# Reading a nanobody's interface with glyoxalase

The glyoxalase surface covered by this nanobody is a patchwork of loops, short strands and a helical stretch, mixing hydrophobic side chains with acidic ones and exposed backbone. All three of the binder's variable loops, CDR1, CDR2 and CDR3, reach it.

Target sequence: MKLTSEQVKQTVNQLGAQVLPDEHPAMPQLNSMFGEHTFFVDEMGLKVLEPTASPGADRQSGEVVSLADWGDSDLTRLMAHEPEPTGVIVVFEHVRH

Starting nanobody: QVQLVESGGGLVQAGGSLRLSCAASGSFLLIVIMGWYRQAPGKQRELVAVIKLFGSTKYADSVEGRSTISSDNAKNTVYLQLSSLKPEDTAVYYCNAKLLGETDISSTDDYWGQGTQVTVSS

Computed backbone of the complex, before any changes:
Amino acid sequence: MKLTSEQVKQTVNQLGAQVLPDEHPAMPQLNSMFGEHTFFVDEMGLKVLEPTASPGADRQSGEVVSLADWGDSDLTRLMAHEPEPTGVIVVFEHVRH
Amino acid sequence: QVQLVESGGGLVQAGGSLRLSCAASGSFLLIVIMGWYRQAPGKQRELVAVIKLFGSTKYADSVEGRSTISSDNAKNTVYLQLSSLKPEDTAVYYCNAKLLGETDISSTDDYWGQGTQVTVSS
């Protein structure tokens, strides 16, 4: 799913990931392949958040879905695979601004 | 166009300490690893320390226990603190950064600094 700036911040804080900026040259291809998403890179690989399967689902939480894994410990290559739910849930806290 | 700028090298007495800095600049910097390598005359370039900008670190055995690698992600900058310096630490120290590929995200690209000389005298 596409995340708000606040959701991105909370996701980065909870996962220790880097977000791909919306202007990144690869974003058109990624969105074409996987639909409109906010993409993250962490030590395990390329990831997105998808809505949880809860009845009446809102944007209060997302499940981490893996799209590619690093092929080595030196992070030289991402190895794409079929989308794989990780079971890791990111819960967005309400923040009054 | 990614550039790495190293600083902090120089001449130091044995037993002393040194802090190396490396700042990355450019567009769309998606750095996944930064680190330091060194090359002494007549030797192959060797790992000193790396930090994955997701948290984990790795050190060469020769510097473990007397070195600390850290990062300031807001500045795309990595630091190497070396202490208890020995004459065998004399080398050119190179910054390395691995970035997610700009046009092919399935691979990373390596960038290297020009190197900074560290000389440890007895």
């Amino acid at each position: 799913m596409k995340l708000t700036s606040e959701q991105v911040k909370q996701t980065v804080n909870q996962l220790g990931a880097q977000v791909l900026p919306d202007e990144h040259p690869a974003m058109p291809q990624l969105n074409s392949m996987f639909g409109e998403h906010t993409f993250f890179v962490d030590e395990m690989g390329l990831k997105v958040l998808e809505p949880t399967a809860s009845p009446g689902a809102d944007r209060q939480s997302g499940e981490v879905v893996s799209l590619a894994d690093w092929g080595d410990s030196d992070l030289t290559r991402l190895m794409a695979h079929e989308p794989e739910p990780t079971g890791v849930i990111v819960v967005f806290e309400h923040v009054r601004h | 166009q990614v550039q790495l700028v190293e600083s902090g090298g120089g001449l130091v007495q044995a037993g002393g300490s040194l802090r190396l800095s490396c700042a990355a600049s450019g567009s769309f910097l998606l750095i996944v690893i930064m680190g330091w390598y060194r090359q002494a005359p007549g030797k192959q370039r060797e790992l000193v320390a790396v930090i994955k900008l997701f948290g984990s670190t790795k050190y060469a055995d020769s510097v473990e226990g007397r070195s600390t690698i850290s990062s300031d992600n807001a500045k795309n900058t990595v630091y190497l603190q070396l202490s208890s310096l020995k004459p065998e630490d004399t080398a050119v120290y190179y910054c390395n950064a691995k970035l997610l590929g700009e046009t092919d995200i399935s691979s990373t690209d390596d960038y290297w600094g020009q190197g900074t000389q560290v000389t440890v005298s007895s």

Residues are numbered sequentially along each chain, without an antibody numbering scheme. Every structure and outcome here is computed, and none has been confirmed by experiment. Each variant makes one change to the incumbent, the best design so far, and is compared with it.

## CDR3 and the surface beneath it

Binder G101, in CDR3, only grazes target H24. Would G101→Q compromise the binder's hold?

Prediction: Yes, severely. The variant has no reliable pose on the target. Glycine may allow a tight turn or close approach that a side chain obstructs.

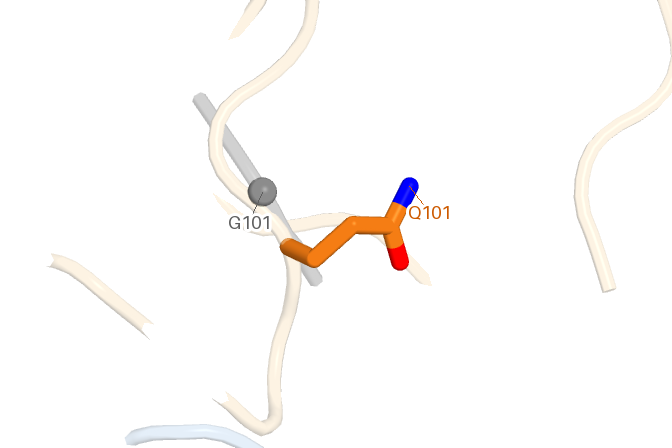
G101→Q, with no target residue near enough to draw; close-ups show the old side chain in gray, the new in orange and target residues in blue. Only one of the repeated predictions is pictured each time, with dashes for its possible hydrogen bonds; the text counts only contacts that most of the models share.

Binder T108 rests against target W70 and T76 and hydrogen-bonds to the backbone of L75 and T76. Does T108→V improve, impair or maintain binding?

Prediction: It likely impairs binding, and the binder's placement becomes uncertain. Valine has nearly threonine's shape but lacks its hydroxyl, which suggests that the side-chain hydrogen bonds matter.

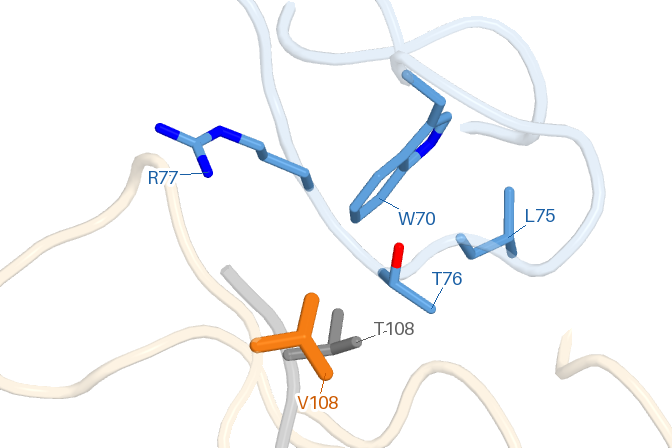
T108→V beside target W70, L75, T76 and R77.

Binder I105 sits against A26 and L30 of the target's helix. What is the impact of I105→F?

Prediction: Positive, most likely. F105 contacts target Q29, L30, M33, F34, L46 and L78, and its backbone hydrogen-bonds to Q29, though binder F28 loses contact with target H24. The larger ring appears to fill a hydrophobic pocket that isoleucine only begins to enter. This variant becomes the incumbent.

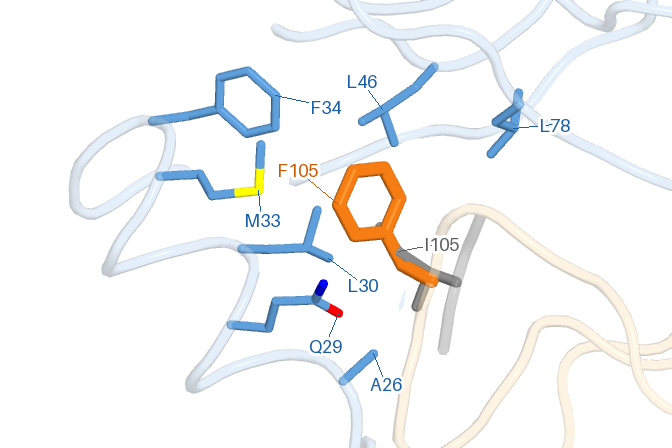
I105→F among target A26, Q29, L30, M33, F34, L46 and L78.

Binder K98 makes only glancing contact with target D74, L75 and T76. Suppose K98→G were present: would this be a poorer binder?

Prediction: Yes, a much poorer one, with no dependable pose. Such light contacts do not explain the loss. Lysine might support the base of CDR3 or complement the charge of target D74.

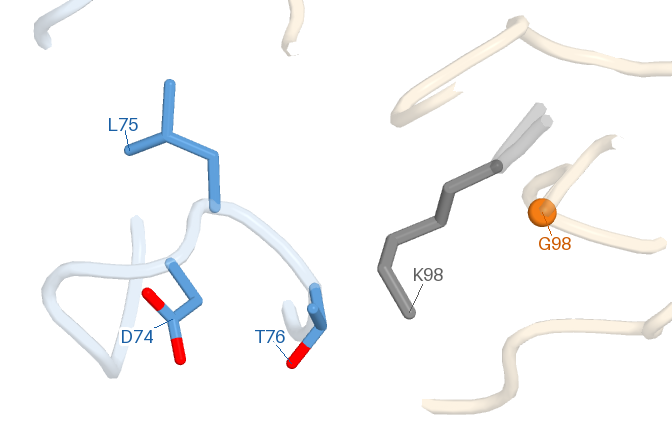
K98→G near target D74, L75 and T76.

Binder S106 shares a backbone hydrogen bond with target L78. Would the S106→P variant bind better or worse than the incumbent?

Prediction: Neither; about the same. The backbone bond survives and proline lies against target R77 and L78, with small gains elsewhere. However, binder F105 loses its contacts with target M33 and F34 and its bond to Q29. The gains and losses may cancel, and serine stays.

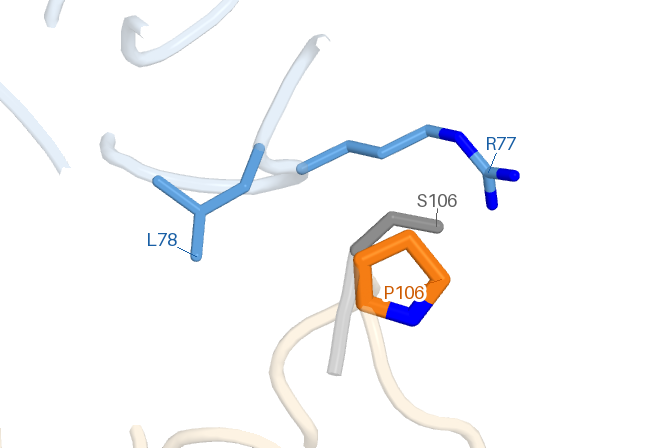
S106→P beside target R77 and L78.

## CDR1 and CDR3 along the target's loops

Binder V32, in CDR1, nestles against target W70 and L75. Is V32→T an upgrade?

Prediction: No, a steep downgrade, leaving no trustworthy pose. Threonine swaps a methyl group for a hydroxyl, which is probably costly to bury between these hydrophobic neighbors.

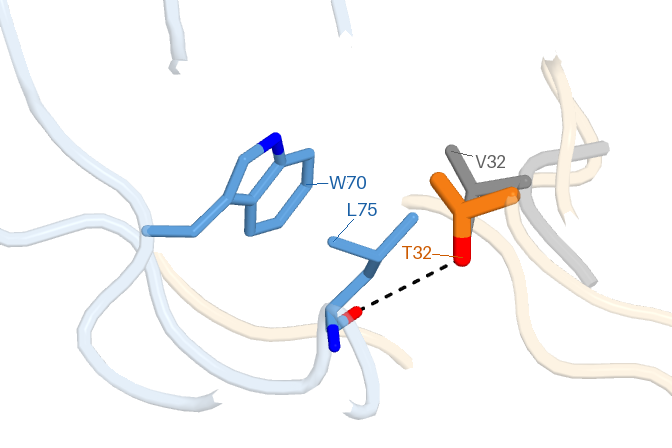
V32→T next to target W70 and L75.

Binder L29 has no consistent contact with the target. Would L29→N weaken the hold?

Prediction: Yes, it likely would. N29 merely brushes target H24, so the contacts offer little explanation. Leucine may help CDR1 keep its shape.

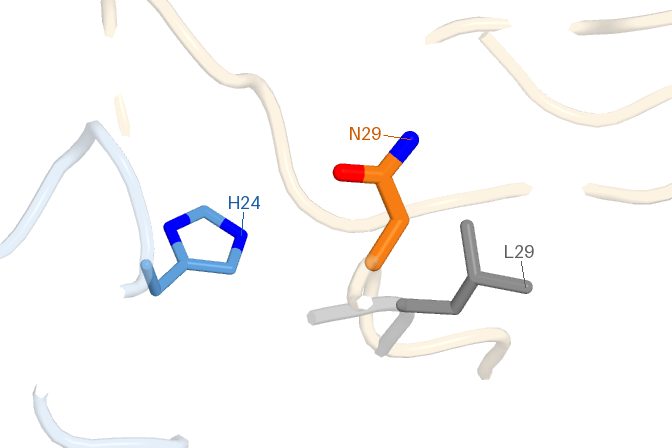
L29→N near target H24.

In the incumbent, binder G101 lightly touches target H24 and A26. Does G101→T improve, impair or maintain binding?

Prediction: It likely impairs binding badly, and no convincing pose emerges. Glutamine and threonine differ in length and branching yet fare alike, which points to a need for glycine's small size or backbone freedom.

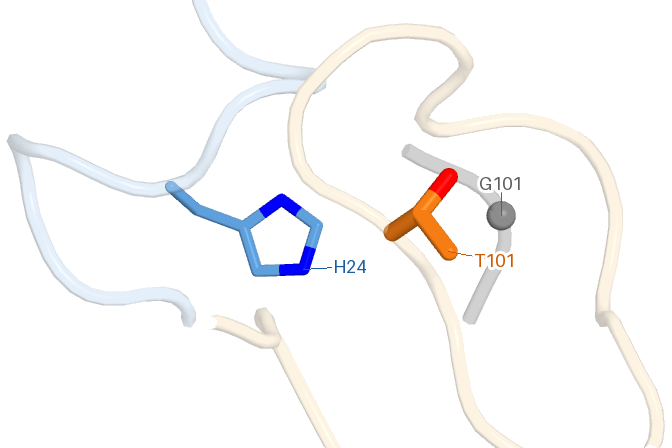
G101→T overlaid on the earlier design's pose, near target H24.

Binder S107 skims target T76 and R77. How would you describe the impact of S107→T?

Prediction: Strongly negative, most likely, with the binder's position left unresolved. Serine's faint contacts say little about why. The added branch may disturb the stretch where binder S106 and T108 pair with target backbone.

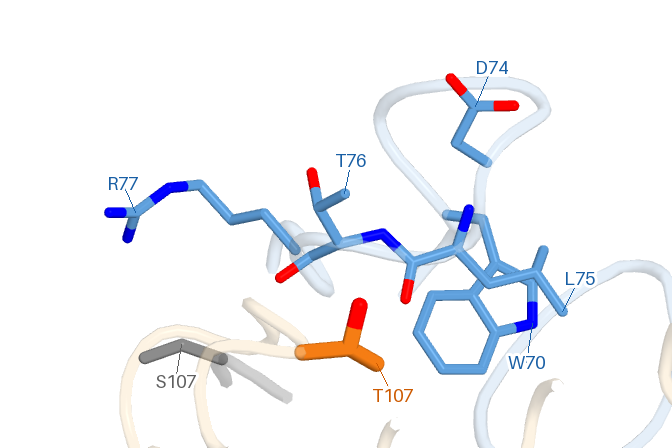
S107→T overlaid on the earlier design's pose, with target W70, D74, L75, T76 and R77.

## The acidic edge and the CDR3 flank

Binder F54, in CDR2, lies across target V41, D42 and E43. With F54→Q, would this become a poorer binder?

Prediction: No, a better one. Q54 stays against target D42 and E43, hydrogen-bonds to the backbone of L15 and E43, and bonds to E43 through its own backbone too. Binder L53 gains contact with target D42, and binder F28 with target H24 and P25. This polar edge seems to suit an amide better than an aromatic ring. The change joins F105 in the incumbent.

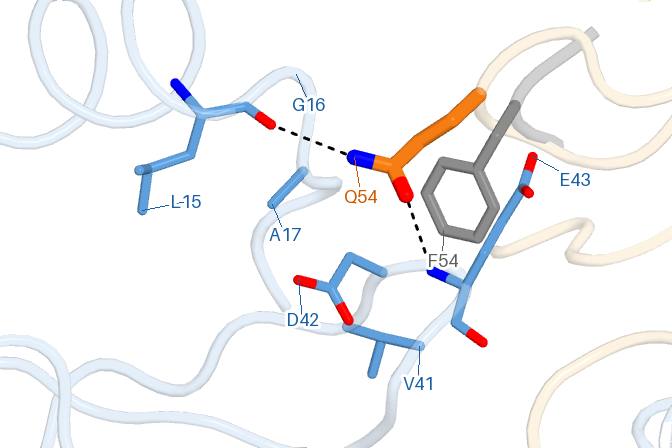
F54→Q with target L15, G16, A17, V41, D42 and E43.

Binder S107 now just grazes target T76. Would the S107→G variant bind better or worse?

Prediction: Worse than the incumbent. G107 brushes target T76 and R77, and binder D104 gains a salt bridge to target R77, while binder L100 loses target V41. Together with the threonine result, this hints that serine balances the loop, being less floppy than glycine and less bulky than threonine.

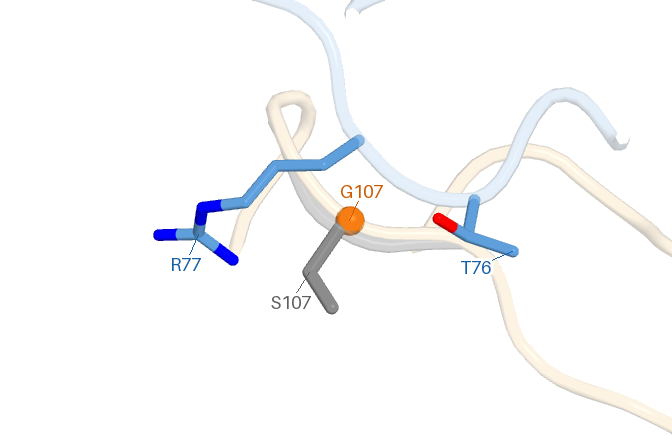
S107→G beside target T76 and R77.

Binder S56 hydrogen-bonds to target E43 through both its side chain and its backbone. Is S56→T an upgrade?

Prediction: No, more of a sidegrade. T56 makes the same bonds, presumably because it keeps the hydroxyl and has room for its extra methyl. The incumbent keeps serine.

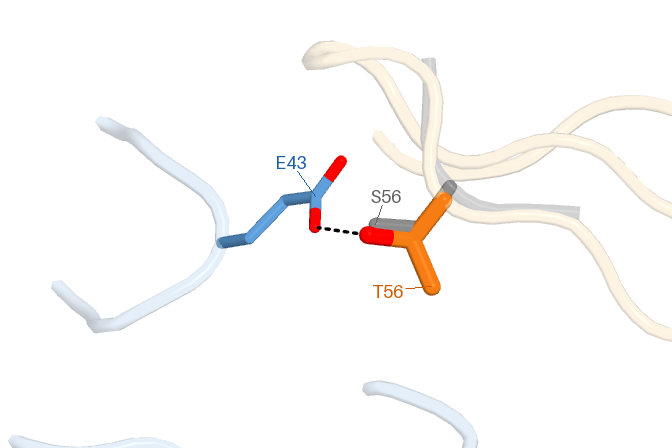
S56→T beside target E43.

Binder L100 leans on target L20 and V41. Would L100→K compromise the hold?

Prediction: Yes, and heavily; the variant finds no reliable pose. Lysine probably brings a charge into a hydrophobic patch that has no good partner for it.

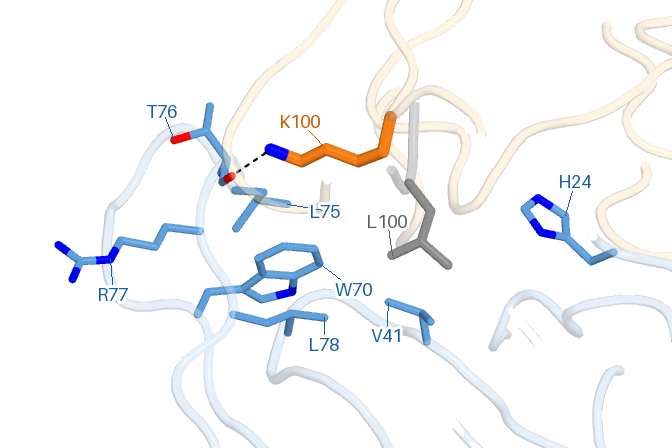
L100→K with target H24, V41, W70, L75, T76, R77 and L78.

Binder K98 still sits at the fringe of target D74, L75 and T76. Does K98→S improve, impair or maintain binding?

Prediction: It likely impairs binding sharply, again without a dependable pose. Serine does no better at rescuing this position than glycine, so added backbone flexibility is unlikely to be the whole story. Lysine's length, its charge or both seem to count.

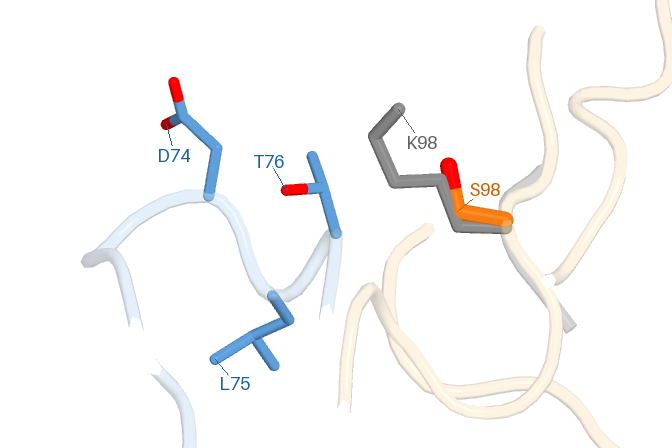
K98→S overlaid on the earlier design's pose, near target D74, L75 and T76.

## CDR2 and CDR1 across the target's strands and loops

Binder K52 lies against target E43 and L75 and hydrogen-bonds to the backbone of S73. What is the impact of K52→N?

Prediction: Very negative, most likely. N52 hydrogen-bonds to target E43 but no longer reaches S73 or L75. Binder L53 picks up target Q18 and V41, while binder L30 loses V41 and binder Q54 loses some of its hydrogen bonds. Asparagine is probably too short to span this site, and it offers no positive charge to the acidic surroundings.

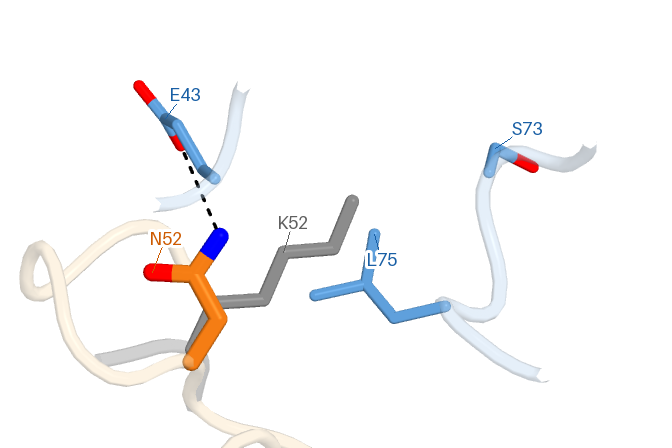
K52→N among target E43, S73 and L75.

Binder L53 rests on target D42. Suppose L53→R were present: would the binder be poorer for it?

Prediction: No, it would be better. R53 lies against target Q18, with no salt bridge in evidence. Binder Q54 trades its bond to the backbone of target L15 for one to G16, and the backbones of binder Q54 and G55 lose their bonds to target E43. These shifts do not clearly explain the gain, though removing a hydrophobic side chain from beside an aspartate may help. R53 is carried forward.

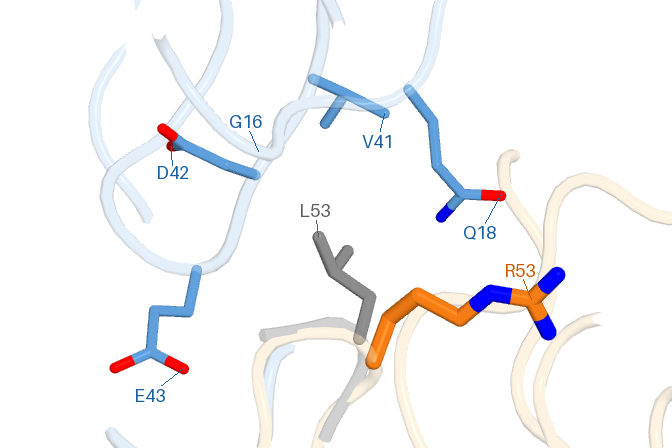
L53→R with target G16, Q18, V41, D42 and E43.

Binder L30, in CDR1, touches target Q18, L20 and V41. Would the L30→V variant bind better or worse than the incumbent?

Prediction: Neither; about the same. V30 keeps only the contact with target L20, suggesting that this hydrophobic pairing is sufficient. Leucine remains in the incumbent.

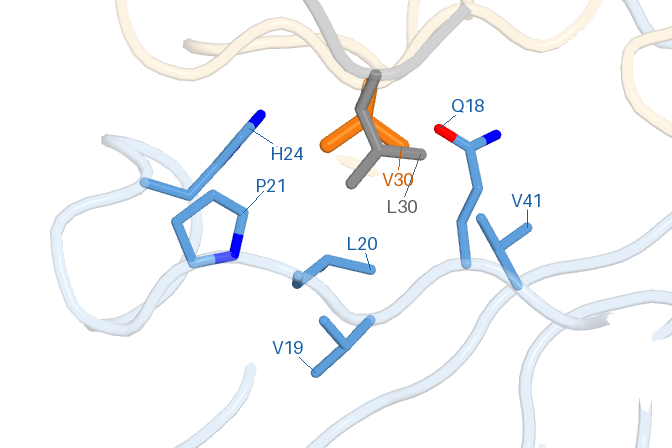
L30→V with target Q18, V19, L20, P21, H24 and V41.

Binder V32 still sits against target W70 and L75. Is V32→I an upgrade?

Prediction: No, a sideways move, and valine stays. I32 keeps both contacts and reaches target V41. Binder K98 settles against target T76, but binder K52 loses its bond to target S73. Set beside the threonine variant, this suggests that the site tolerates a little more bulk as long as it is nonpolar.

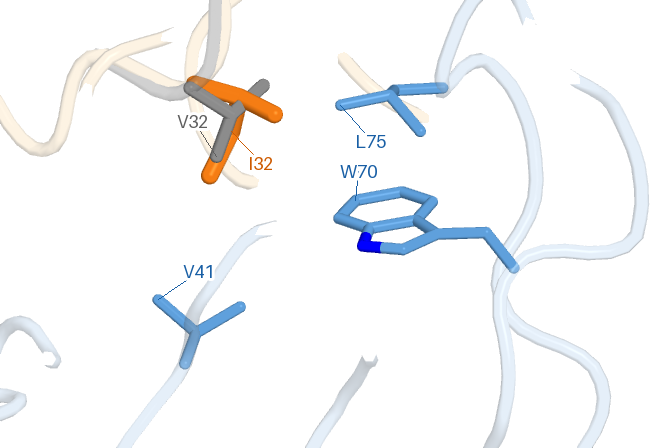
V32→I among target V41, W70 and L75.

Binder R53 lies along target Q18. Would R53→S loosen the hold?

Prediction: Unlikely; the hold probably stays the same. S53 hardly touches target Q18 and E43, while binder Q54 moves against target G16 and regains its earlier bonds to L15 and E43. Arginine's charge therefore seems dispensable, and the earlier gain may owe more to replacing leucine with something polar. The incumbent keeps arginine.

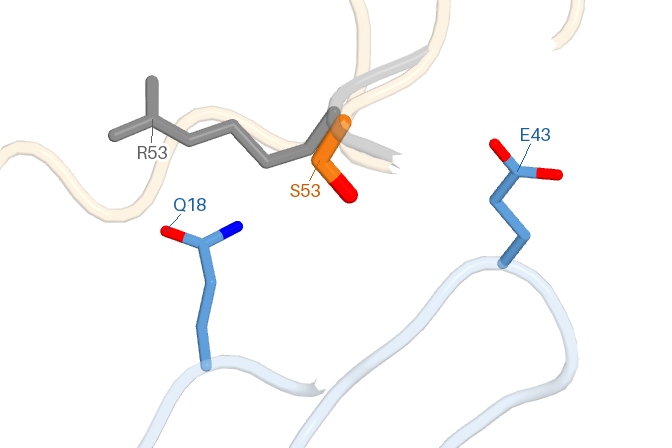
R53→S near target Q18 and E43.

## The whole interface

The best design overall combines I105→F, F54→Q and L53→R. It is predicted to bind far better than the starting nanobody, and its interface is modelled with confidence.

Final nanobody: QVQLVESGGGLVQAGGSLRLSCAASGSFLLIVIMGWYRQAPGKQRELVAVIKRQGSTKYADSVEGRSTISSDNAKNTVYLQLSSLKPEDTAVYYCNAKLLGETDFSSTDDYWGQGTQVTVSS

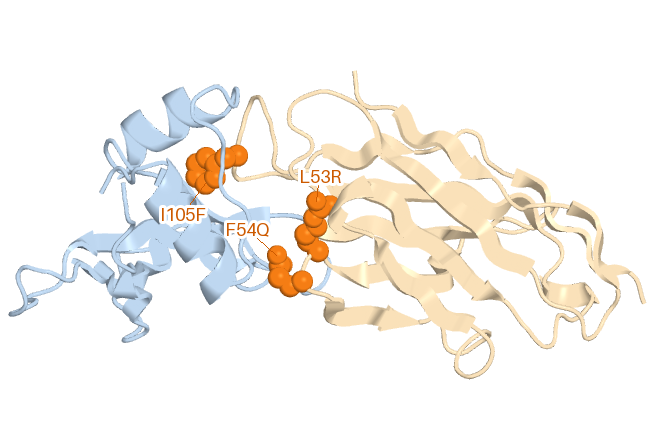
The final complex, with the target in pale blue, the binder in pale orange and the side chains that differ from the start as orange spheres.

For this target, the predictions favor nonpolar side chains on the hydrophobic patches: phenylalanine at binder 105 for the pocket lined by target L30, M33, F34, L46 and L78, leucine at 100 and leucine or valine at 30 against target L20, and valine or isoleucine at 32 against target W70 and L75.

Along the acidic edge, they favor polar partners: glutamine at binder 54 for exposed target backbone, a hydroxyl at 56 for target E43, arginine or serine at 53, and a long lysine at 52 reaching toward target S73. In CDR3, they favor threonine at 108, whose hydroxyl bonds to target backbone, alongside the backbone pairing of binder 106 with target L78.

The changes to avoid, by these predictions, include a polar group at binder 32, a charge at 100, a shortened side chain at 52 and loss of the hydroxyl at 108. Binder L29, K98, G101 and S107 are also best left alone: they touch the target little or not at all, yet every replacement tried is predicted to weaken binding.